# Editing a nanobody against a Bacteriovorax PF08818 domain protein

The starting design is a 115-residue nanobody that sits against a largely helical site on its target, a PF08818 domain protein from Bacteriovorax sp. BSW11_IV.

Target sequence, possibly one domain of the protein: MPTTFASEDIETKKIEYLLNSIEKSGATFERNGSTHKASEAKGHLAFKLQKATSMFLFFGPKKEIKASEFIEKIASKSSTTGEPYYIITAEGKKELGPWLTEKLKEYSN

Starting nanobody: EVQLVESGGGLVQAGESLRLSCAASGSPFIVSAMGWYRQPPGKQREGVAAISSDGSIKYAESVKGRFAISKANAKNTVYLQMNSLRPEDTAVYYCKVLRLIRSYWGQGTQVTVSS

Structure prediction before any mutation:
Amino acid sequence: MPTTFASEDIETKKIEYLLNSIEKSGATFERNGSTHKASEAKGHLAFKLQKATSMFLFFGPKKEIKASEFIEKIASKSSTTGEPYYIITAEGKKELGPWLTEKLKEYSN
Amino acid sequence: EVQLVESGGGLVQAGESLRLSCAASGSPFIVSAMGWYRQPPGKQREGVAAISSDGSIKYAESVKGRFAISKANAKNTVYLQMNSLRPEDTAVYYCKVLRLIRSYWGQGTQVTVSS
């Protein structure tokens, strides 16, 4: 028997998929008017998620964060300014929230 | 993958102390929080103490002032110093580690406090 086991919940896997999709995109990301590399955008969102949830997930009654909540509350807009985050691809500039929503459909398929 | 190695449990008399340790190894990914849960006989598992990567600490009310959590950052190891132990502290103690939002659990170590 293994001495350690990981959470197997699907929502955690979806959030990890979304963060990896950001990194694998190779795109430029815009936050509050400044541009960032894909790795920096992933790191920022992971940090924001950690800060928002770590004690709640450790001590709270709720064991998981839904991927839709991650998109809506963490990955769509700046908490400071309220401005949407953006992804900039060869096809143009898009809001990050909707882009991640489409990526989530790819996981579910 | 993350592996958790727990140690330090055992049988002690009321009023004595034990120190639990849990080392997280494997992946080089930095953990978000580390800490301890316990499951007393016939009861639900409950949180005991946690320390986050920024050093913030939280305790269950029932252990404040008696238990102290600490962390060796370089080794991803968390410690629980359990002082002034009481029979109601008897439980299986589980290490819990958060890597971002993914939870990892140890297999547990028995702590038994006799009166």

Numbering runs sequentially along each chain and follows no antibody scheme. The binder's A33, Y37, A50 and K96 gather around target F58, while binder K58 lies against target M55 and F59. In CDR3, L98, L100 and I101 cover a surface that includes target L49 and L57, and R102 forms a salt bridge with target E16. Binder S103 and W105 make backbone hydrogen bonds with the target's N-terminal stretch.

All structures here are modelled, and all effects on binding are predicted from them rather than measured. Each candidate is compared with the parent sequence, the best design up to that point.

## L100Y

Binder L100 rests against target A46, L49 and Q50. Is tyrosine here deleterious to binding?

Yes, it is predicted to be, and the parent sequence stays. No reliable bound arrangement emerges, so poor accommodation of the larger ring is only an inference.

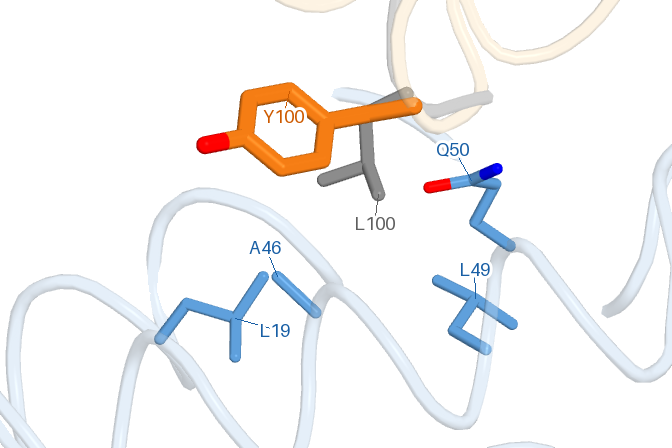
L100Y beside target L19, A46, L49 and Q50, with the old side chain gray, the new one orange and target residues blue. Only one of the repeated predictions is pictured each time, with dashes for its possible hydrogen bonds; the text goes by what most predictions agree on, which may be fewer bonds.

## L98I and L100I

Binder L98 touches target S54 and L57, and L100 touches target A46, L49 and Q50. Do isoleucines at both positions make a better or a worse binder?

A worse one, by prediction, with no dependable placement on the target. Isoleucine branches closer to the backbone than leucine, which may alter the fit, but neither edit can be blamed individually.

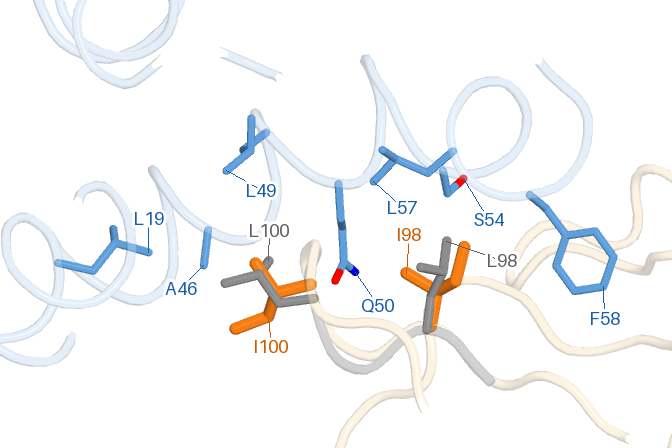
L98I and L100I near target A46, L49, Q50, S54 and L57.

## G35N and I51V

G35 in CDR1 grazes target F58, and I51 in CDR2 grazes target M55. Would asparagine and valine, respectively, improve the binder?

Probably not; it looks far worse, and its position on the target is uncertain. Glycine may leave room that asparagine crowds, though I51V could also contribute.

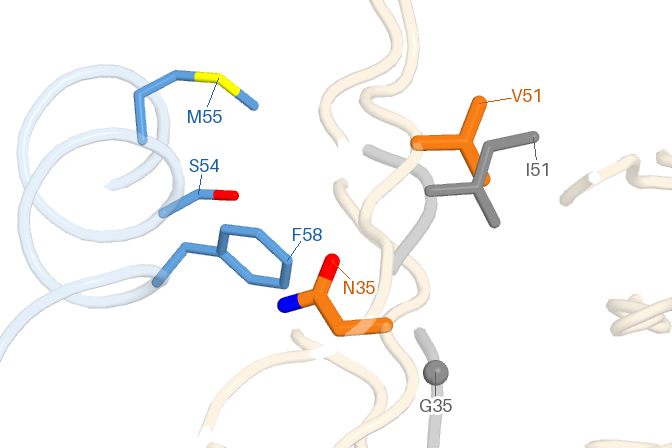
G35N and I51V with target S54, M55 and F58.

## L100N and Y104G

In CDR3, L100 meets target A46, L49 and Q50, while Y104 lies along target T4 and A6. Is changing them to asparagine and glycine deleterious?

Yes, the predicted loss is large. No trustworthy complex is available to inspect, but both edits remove surface that probably helps bury the target.

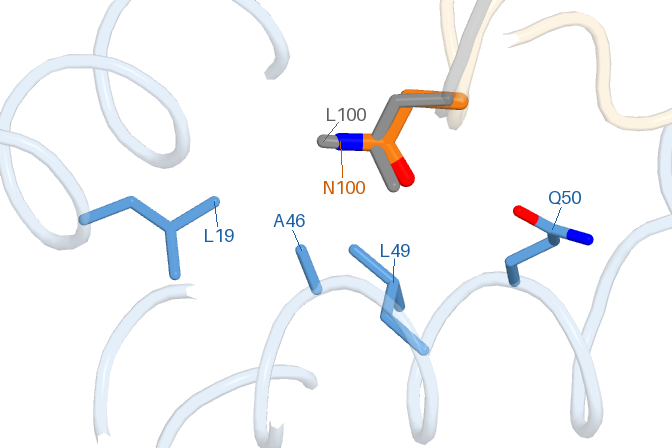
L100N with target L19, A46, L49 and Q50.

## I57R and L98R

I57 in CDR2 only brushes target M55, whereas binder L98 sits against target S54 and L57. Is the binder better or worse with arginine at both?

Far worse in the prediction, which finds no convincing way to seat it. Placing charges beside greasy target side chains is a plausible cost.

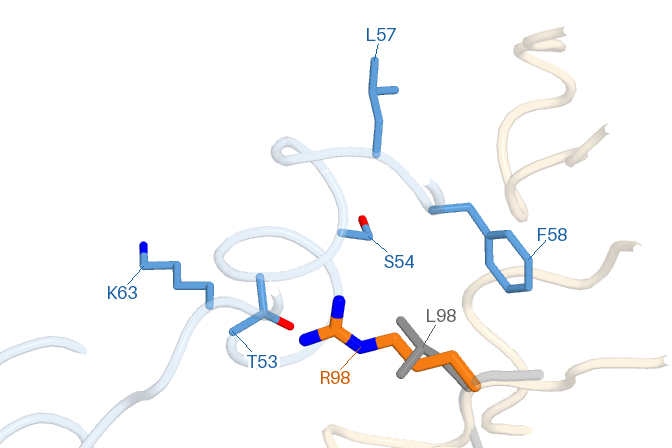
L98R among target T53, S54, L57, F58 and K63.

## A33M and K58Y

A33 in CDR1 touches target F58, and K58 in CDR2 touches target M55 and F59. Would methionine at 33 and tyrosine at 58 make the binder better?

Probably, yes, and both edits enter the parent sequence. M33 reaches target S54 and M55 as well as F58, while binder A50 loses its contact with M55. Y58 keeps the lysine's partners. A longer nonpolar chain and an aromatic ring seem suited to this hydrophobic patch, though their contributions cannot be separated.

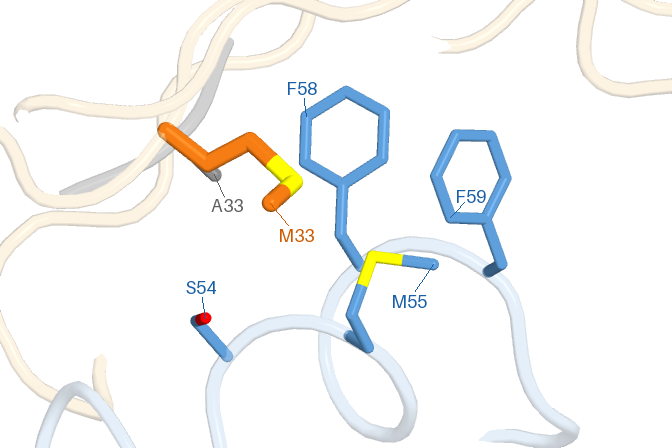
A33M with target S54, M55, F58 and F59.

## S32Y and L98W

S32 in CDR1 leans on target Q50, and binder L98 now touches target S54, L57 and F58. Is enlarging them to tyrosine and tryptophan deleterious?

Yes, severely so by prediction. The candidate has no reliable placement, perhaps because one or both rings need more room than the interface offers.

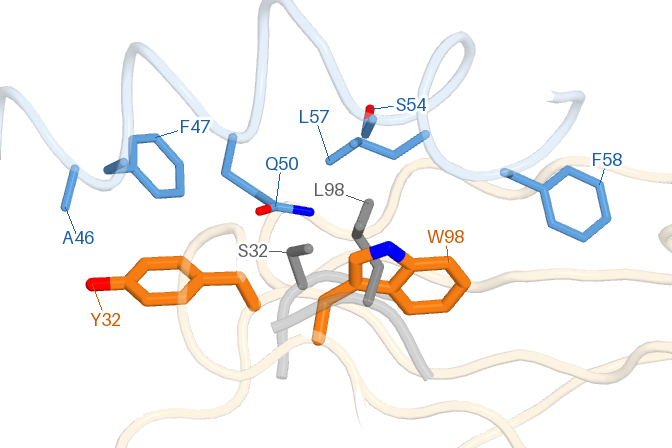
S32Y and L98W near target Q50, S54, L57 and F58.

## S32N and M33Y

Binder S32 contacts target Q50, and M33 spans target S54, M55 and F58. Do asparagine at 32 and tyrosine at 33 give a better or a worse binder?

The prediction is a much worse one, with uncertain geometry. A rigid ring may fail to follow a surface that flexible methionine fits, although S32N is also a suspect.

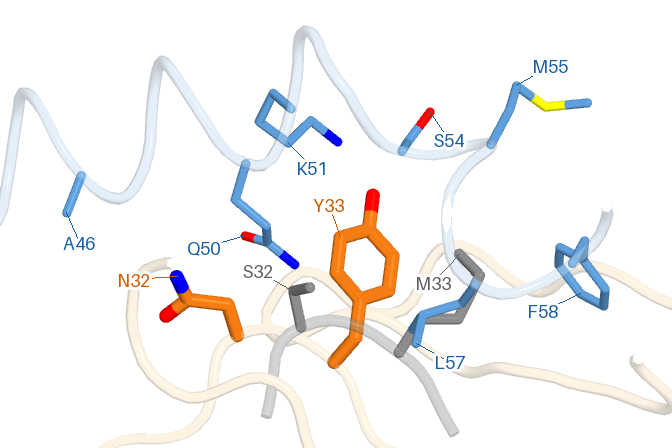
S32N and M33Y near target Q50, S54, M55 and F58.

## K96R and L100N

K96 in CDR3 lies against target F58 and hydrogen-bonds to the backbone of target L57 and F58. Binder L100 touches target A46 and L49. Would arginine at 96 and asparagine at 100 help?

Probably not; the candidate looks far worse and yields no credible complex. Arginine keeps the charge but changes the hydrogen-bond geometry, and asparagine sacrifices nonpolar surface. Either could matter.

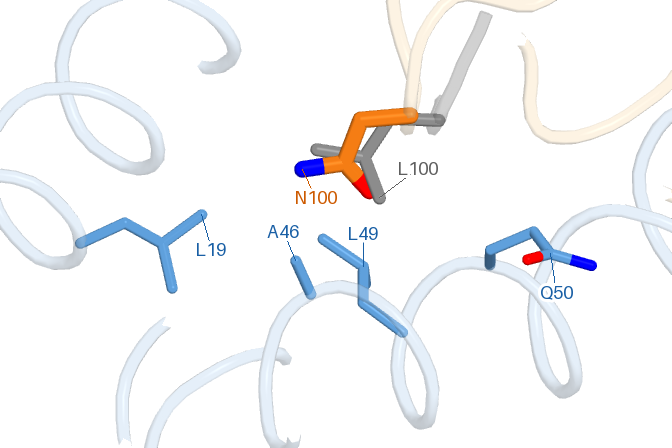
L100N beside target L19, A46, L49 and Q50.

## K96I

Binder K96 offers its amino group to the backbone of target L57 and F58 while resting on F58. Is isoleucine here deleterious?

Yes, predicted binding is worse. I96 still touches F58 but cannot make those hydrogen bonds. Binder L4 and S103 gain backbone hydrogen bonds to target T4 and S7, and Y104 gains contact with T4, yet these apparently do not compensate for lysine's polar tip.

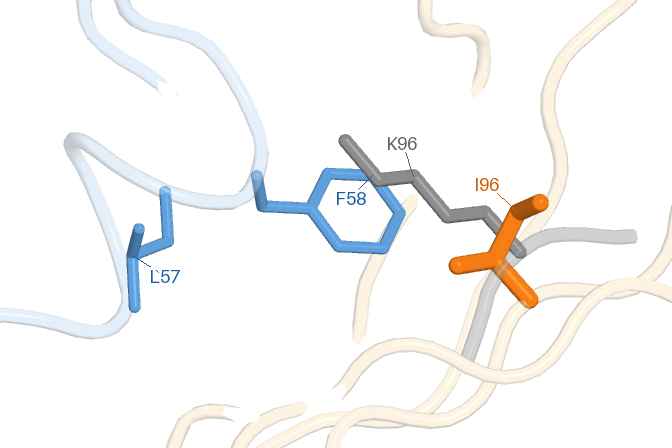
K96I with target L57 and F58.

## I30T and G35I

In CDR1, I30 has no consistent partner on the target, and G35 just reaches target F58. Does the binder fare better or worse with threonine at 30 and isoleucine at 35?

Far worse, by prediction, and no clear binding arrangement appears. Crowding at 35 would fit both this and the G35N result, but each comes with a second edit.

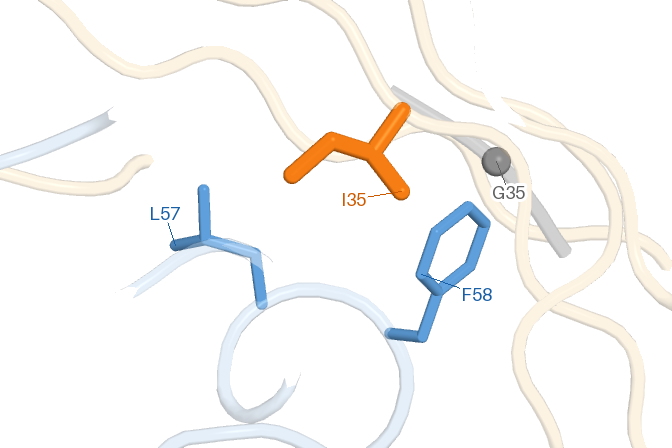
G35I with target L57 and F58.

## I30F and L98R

Binder I30 makes no lasting target contact, while L98 meets target S54, L57 and F58. Would phenylalanine at 30 and arginine at 98 make the binder better?

Probably not; it looks far worse and cannot be placed with confidence. Both candidates carrying L98R fare badly, suggesting that charge is unwelcome there without proving it.

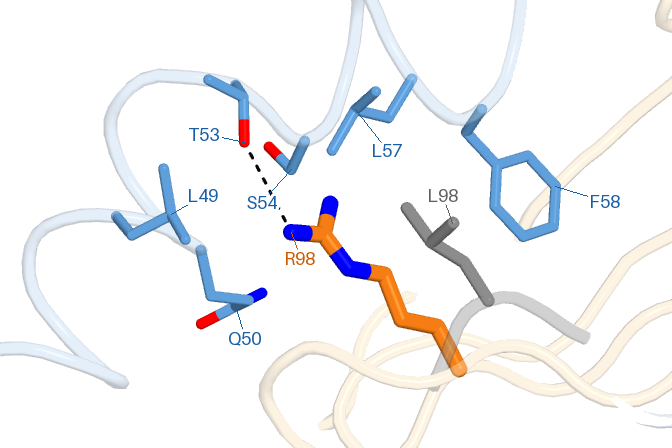
L98R near target T53, S54, L57 and F58.

## S53T and L98N

S53 in CDR2 now only skims target Q50, and binder L98 covers target S54, L57 and F58. Are threonine at 53 and asparagine at 98 deleterious?

Yes, the computed penalty is large. T53 has no stable contact, and N98 retains only a light touch on target L57. Lost hydrophobic packing at 98 is the likelier cause, though it is not isolated.

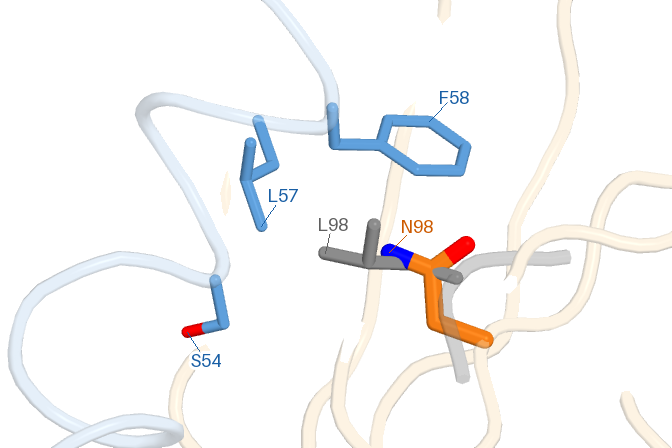
L98N with target S54, L57 and F58.

## L100Y alongside M33 and Y58

In the current parent sequence, L100 touches target A46 and L49. Does tyrosine make a better or a worse binder in this setting?

Again a worse one is predicted. Y100 keeps both partners and adds target L19, so the contacts alone do not explain the decline.

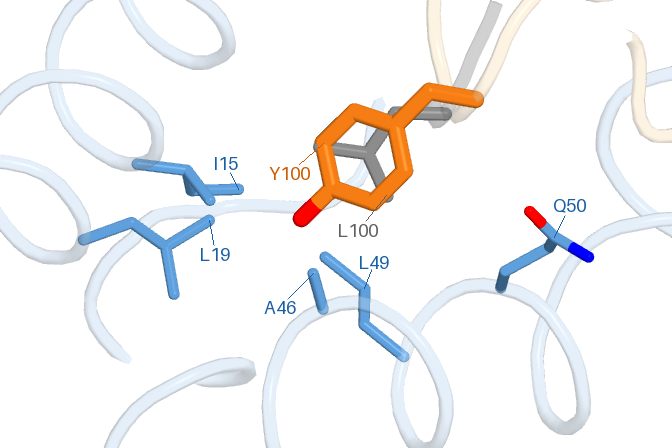
L100Y among target I15, L19, A46, L49 and Q50.

## S32G and I101V

Binder S32 rests on target Q50, and I101 in CDR3 nestles among target T12, I15, L49 and L57. Would trimming them to glycine and valine improve the binder?

Probably, yes, and this candidate becomes the parent sequence. G32 only brushes target Q50 and S54, while V101 exchanges target I15 for I65. Binder L100 gains contact with target L19 and a backbone hydrogen bond to target Q50. The smaller pair may let CDR3 settle more closely, but neither edit earns the credit alone.

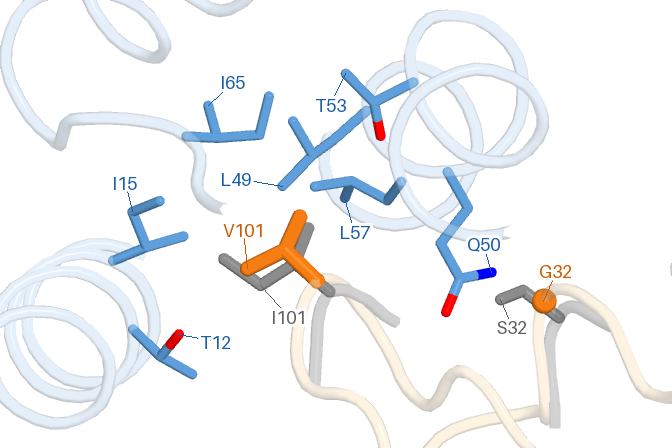
S32G and I101V with target T12, I15, L49, Q50, L57 and I65.

## Y58L

Binder Y58 lies against target M55 and F59. Is leucine in its place deleterious?

Yes, strongly so in the prediction, which no longer settles on a reliable complex. Hydrophobicity alone seems insufficient. Both tyrosine and the original lysine reach this patch, so leucine may be too short or awkwardly shaped.

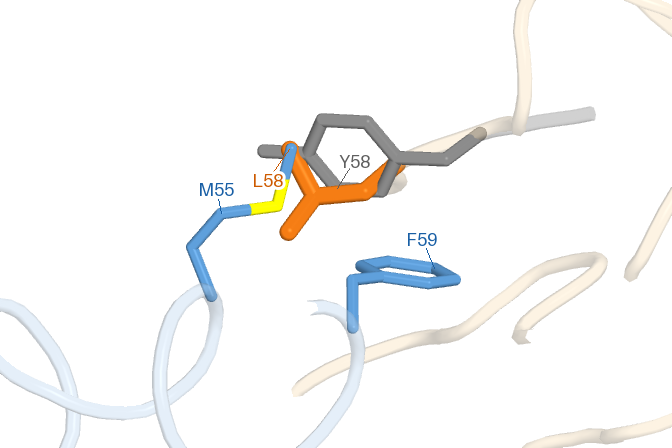
Y58L with target M55 and F59.

## I30T and L100Y

Binder I30 now grazes target Q50. L100 touches target L19, A46 and L49 and has a backbone hydrogen bond to Q50. Do threonine at 30 and tyrosine at 100 leave the binder better or worse?

Far worse, by prediction. T30 has no steady partner, and Y100 keeps only target A46. A poorly fitting ring would agree with the earlier L100Y results, although I30T may add to the loss.

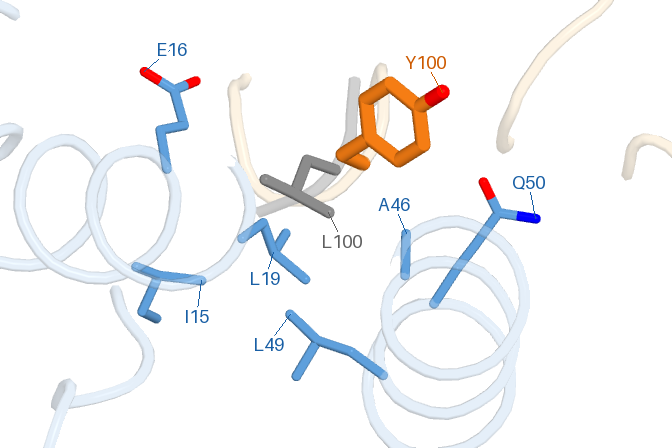
L100Y near target L19, A46, L49 and Q50.

## L98I

In this parent sequence, L98 contacts target S54 and L57. Would isoleucine make the binder better?

Probably, yes, and the edit is kept. I98 holds both contacts and adds target F58. Binder L4 gains a backbone hydrogen bond to target T4, and Y104 and Q107 gain contacts with target A6 and T3, while binder D54 loses its salt bridge to target K51. The different branching may fit better while staying nonpolar. The earlier setback with L98I could therefore reflect the accompanying L100I or the different parent sequence.

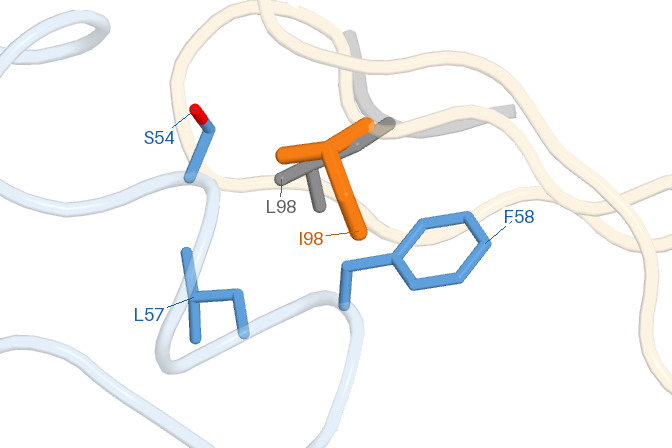
L98I with target S54, L57 and F58.

## The resulting design and what the target wants

The best design carries S32G, A33M, K58Y, L98I and I101V. It is predicted to be far better than the start, with moderate confidence in its modelled interface.

Final nanobody: EVQLVESGGGLVQAGESLRLSCAASGSPFIVGMMGWYRQPPGKQREGVAAISSDGSIYYAESVKGRFAISKANAKNTVYLQMNSLRPEDTAVYYCKVIRLVRSYWGQGTQVTVSS

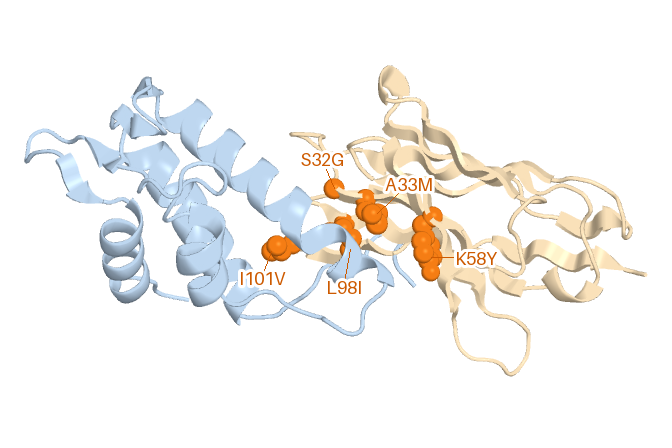
The final complex, with the target pale blue, the binder pale orange and side chains that differ from the start shown as orange spheres.

The predictions favor closely fitted nonpolar side chains around target M55, L57, F58 and F59. On the binder, that means methionine at 33, tyrosine at 58 and isoleucine at 98, supported by Y37 and A50. Lysine is favored at 96, where it can hydrogen-bond to the target backbone.

Around target L49, they favor binder leucine at 100 and valine at 101, the latter paired with glycine at 32. Binder R102 supplies the salt bridge to target E16, while L4, Y104 and Q107 hold the target's N-terminal stretch, though none of these is edited alone.

The clearest binder edits to avoid are L100Y, K96I and Y58L, each predicted to hurt by itself. Paired edits also argue, less directly, against charged, polar or very bulky residues at 98, asparagine at 100, aromatic rings at 32 or 33, and replacing glycine at 35.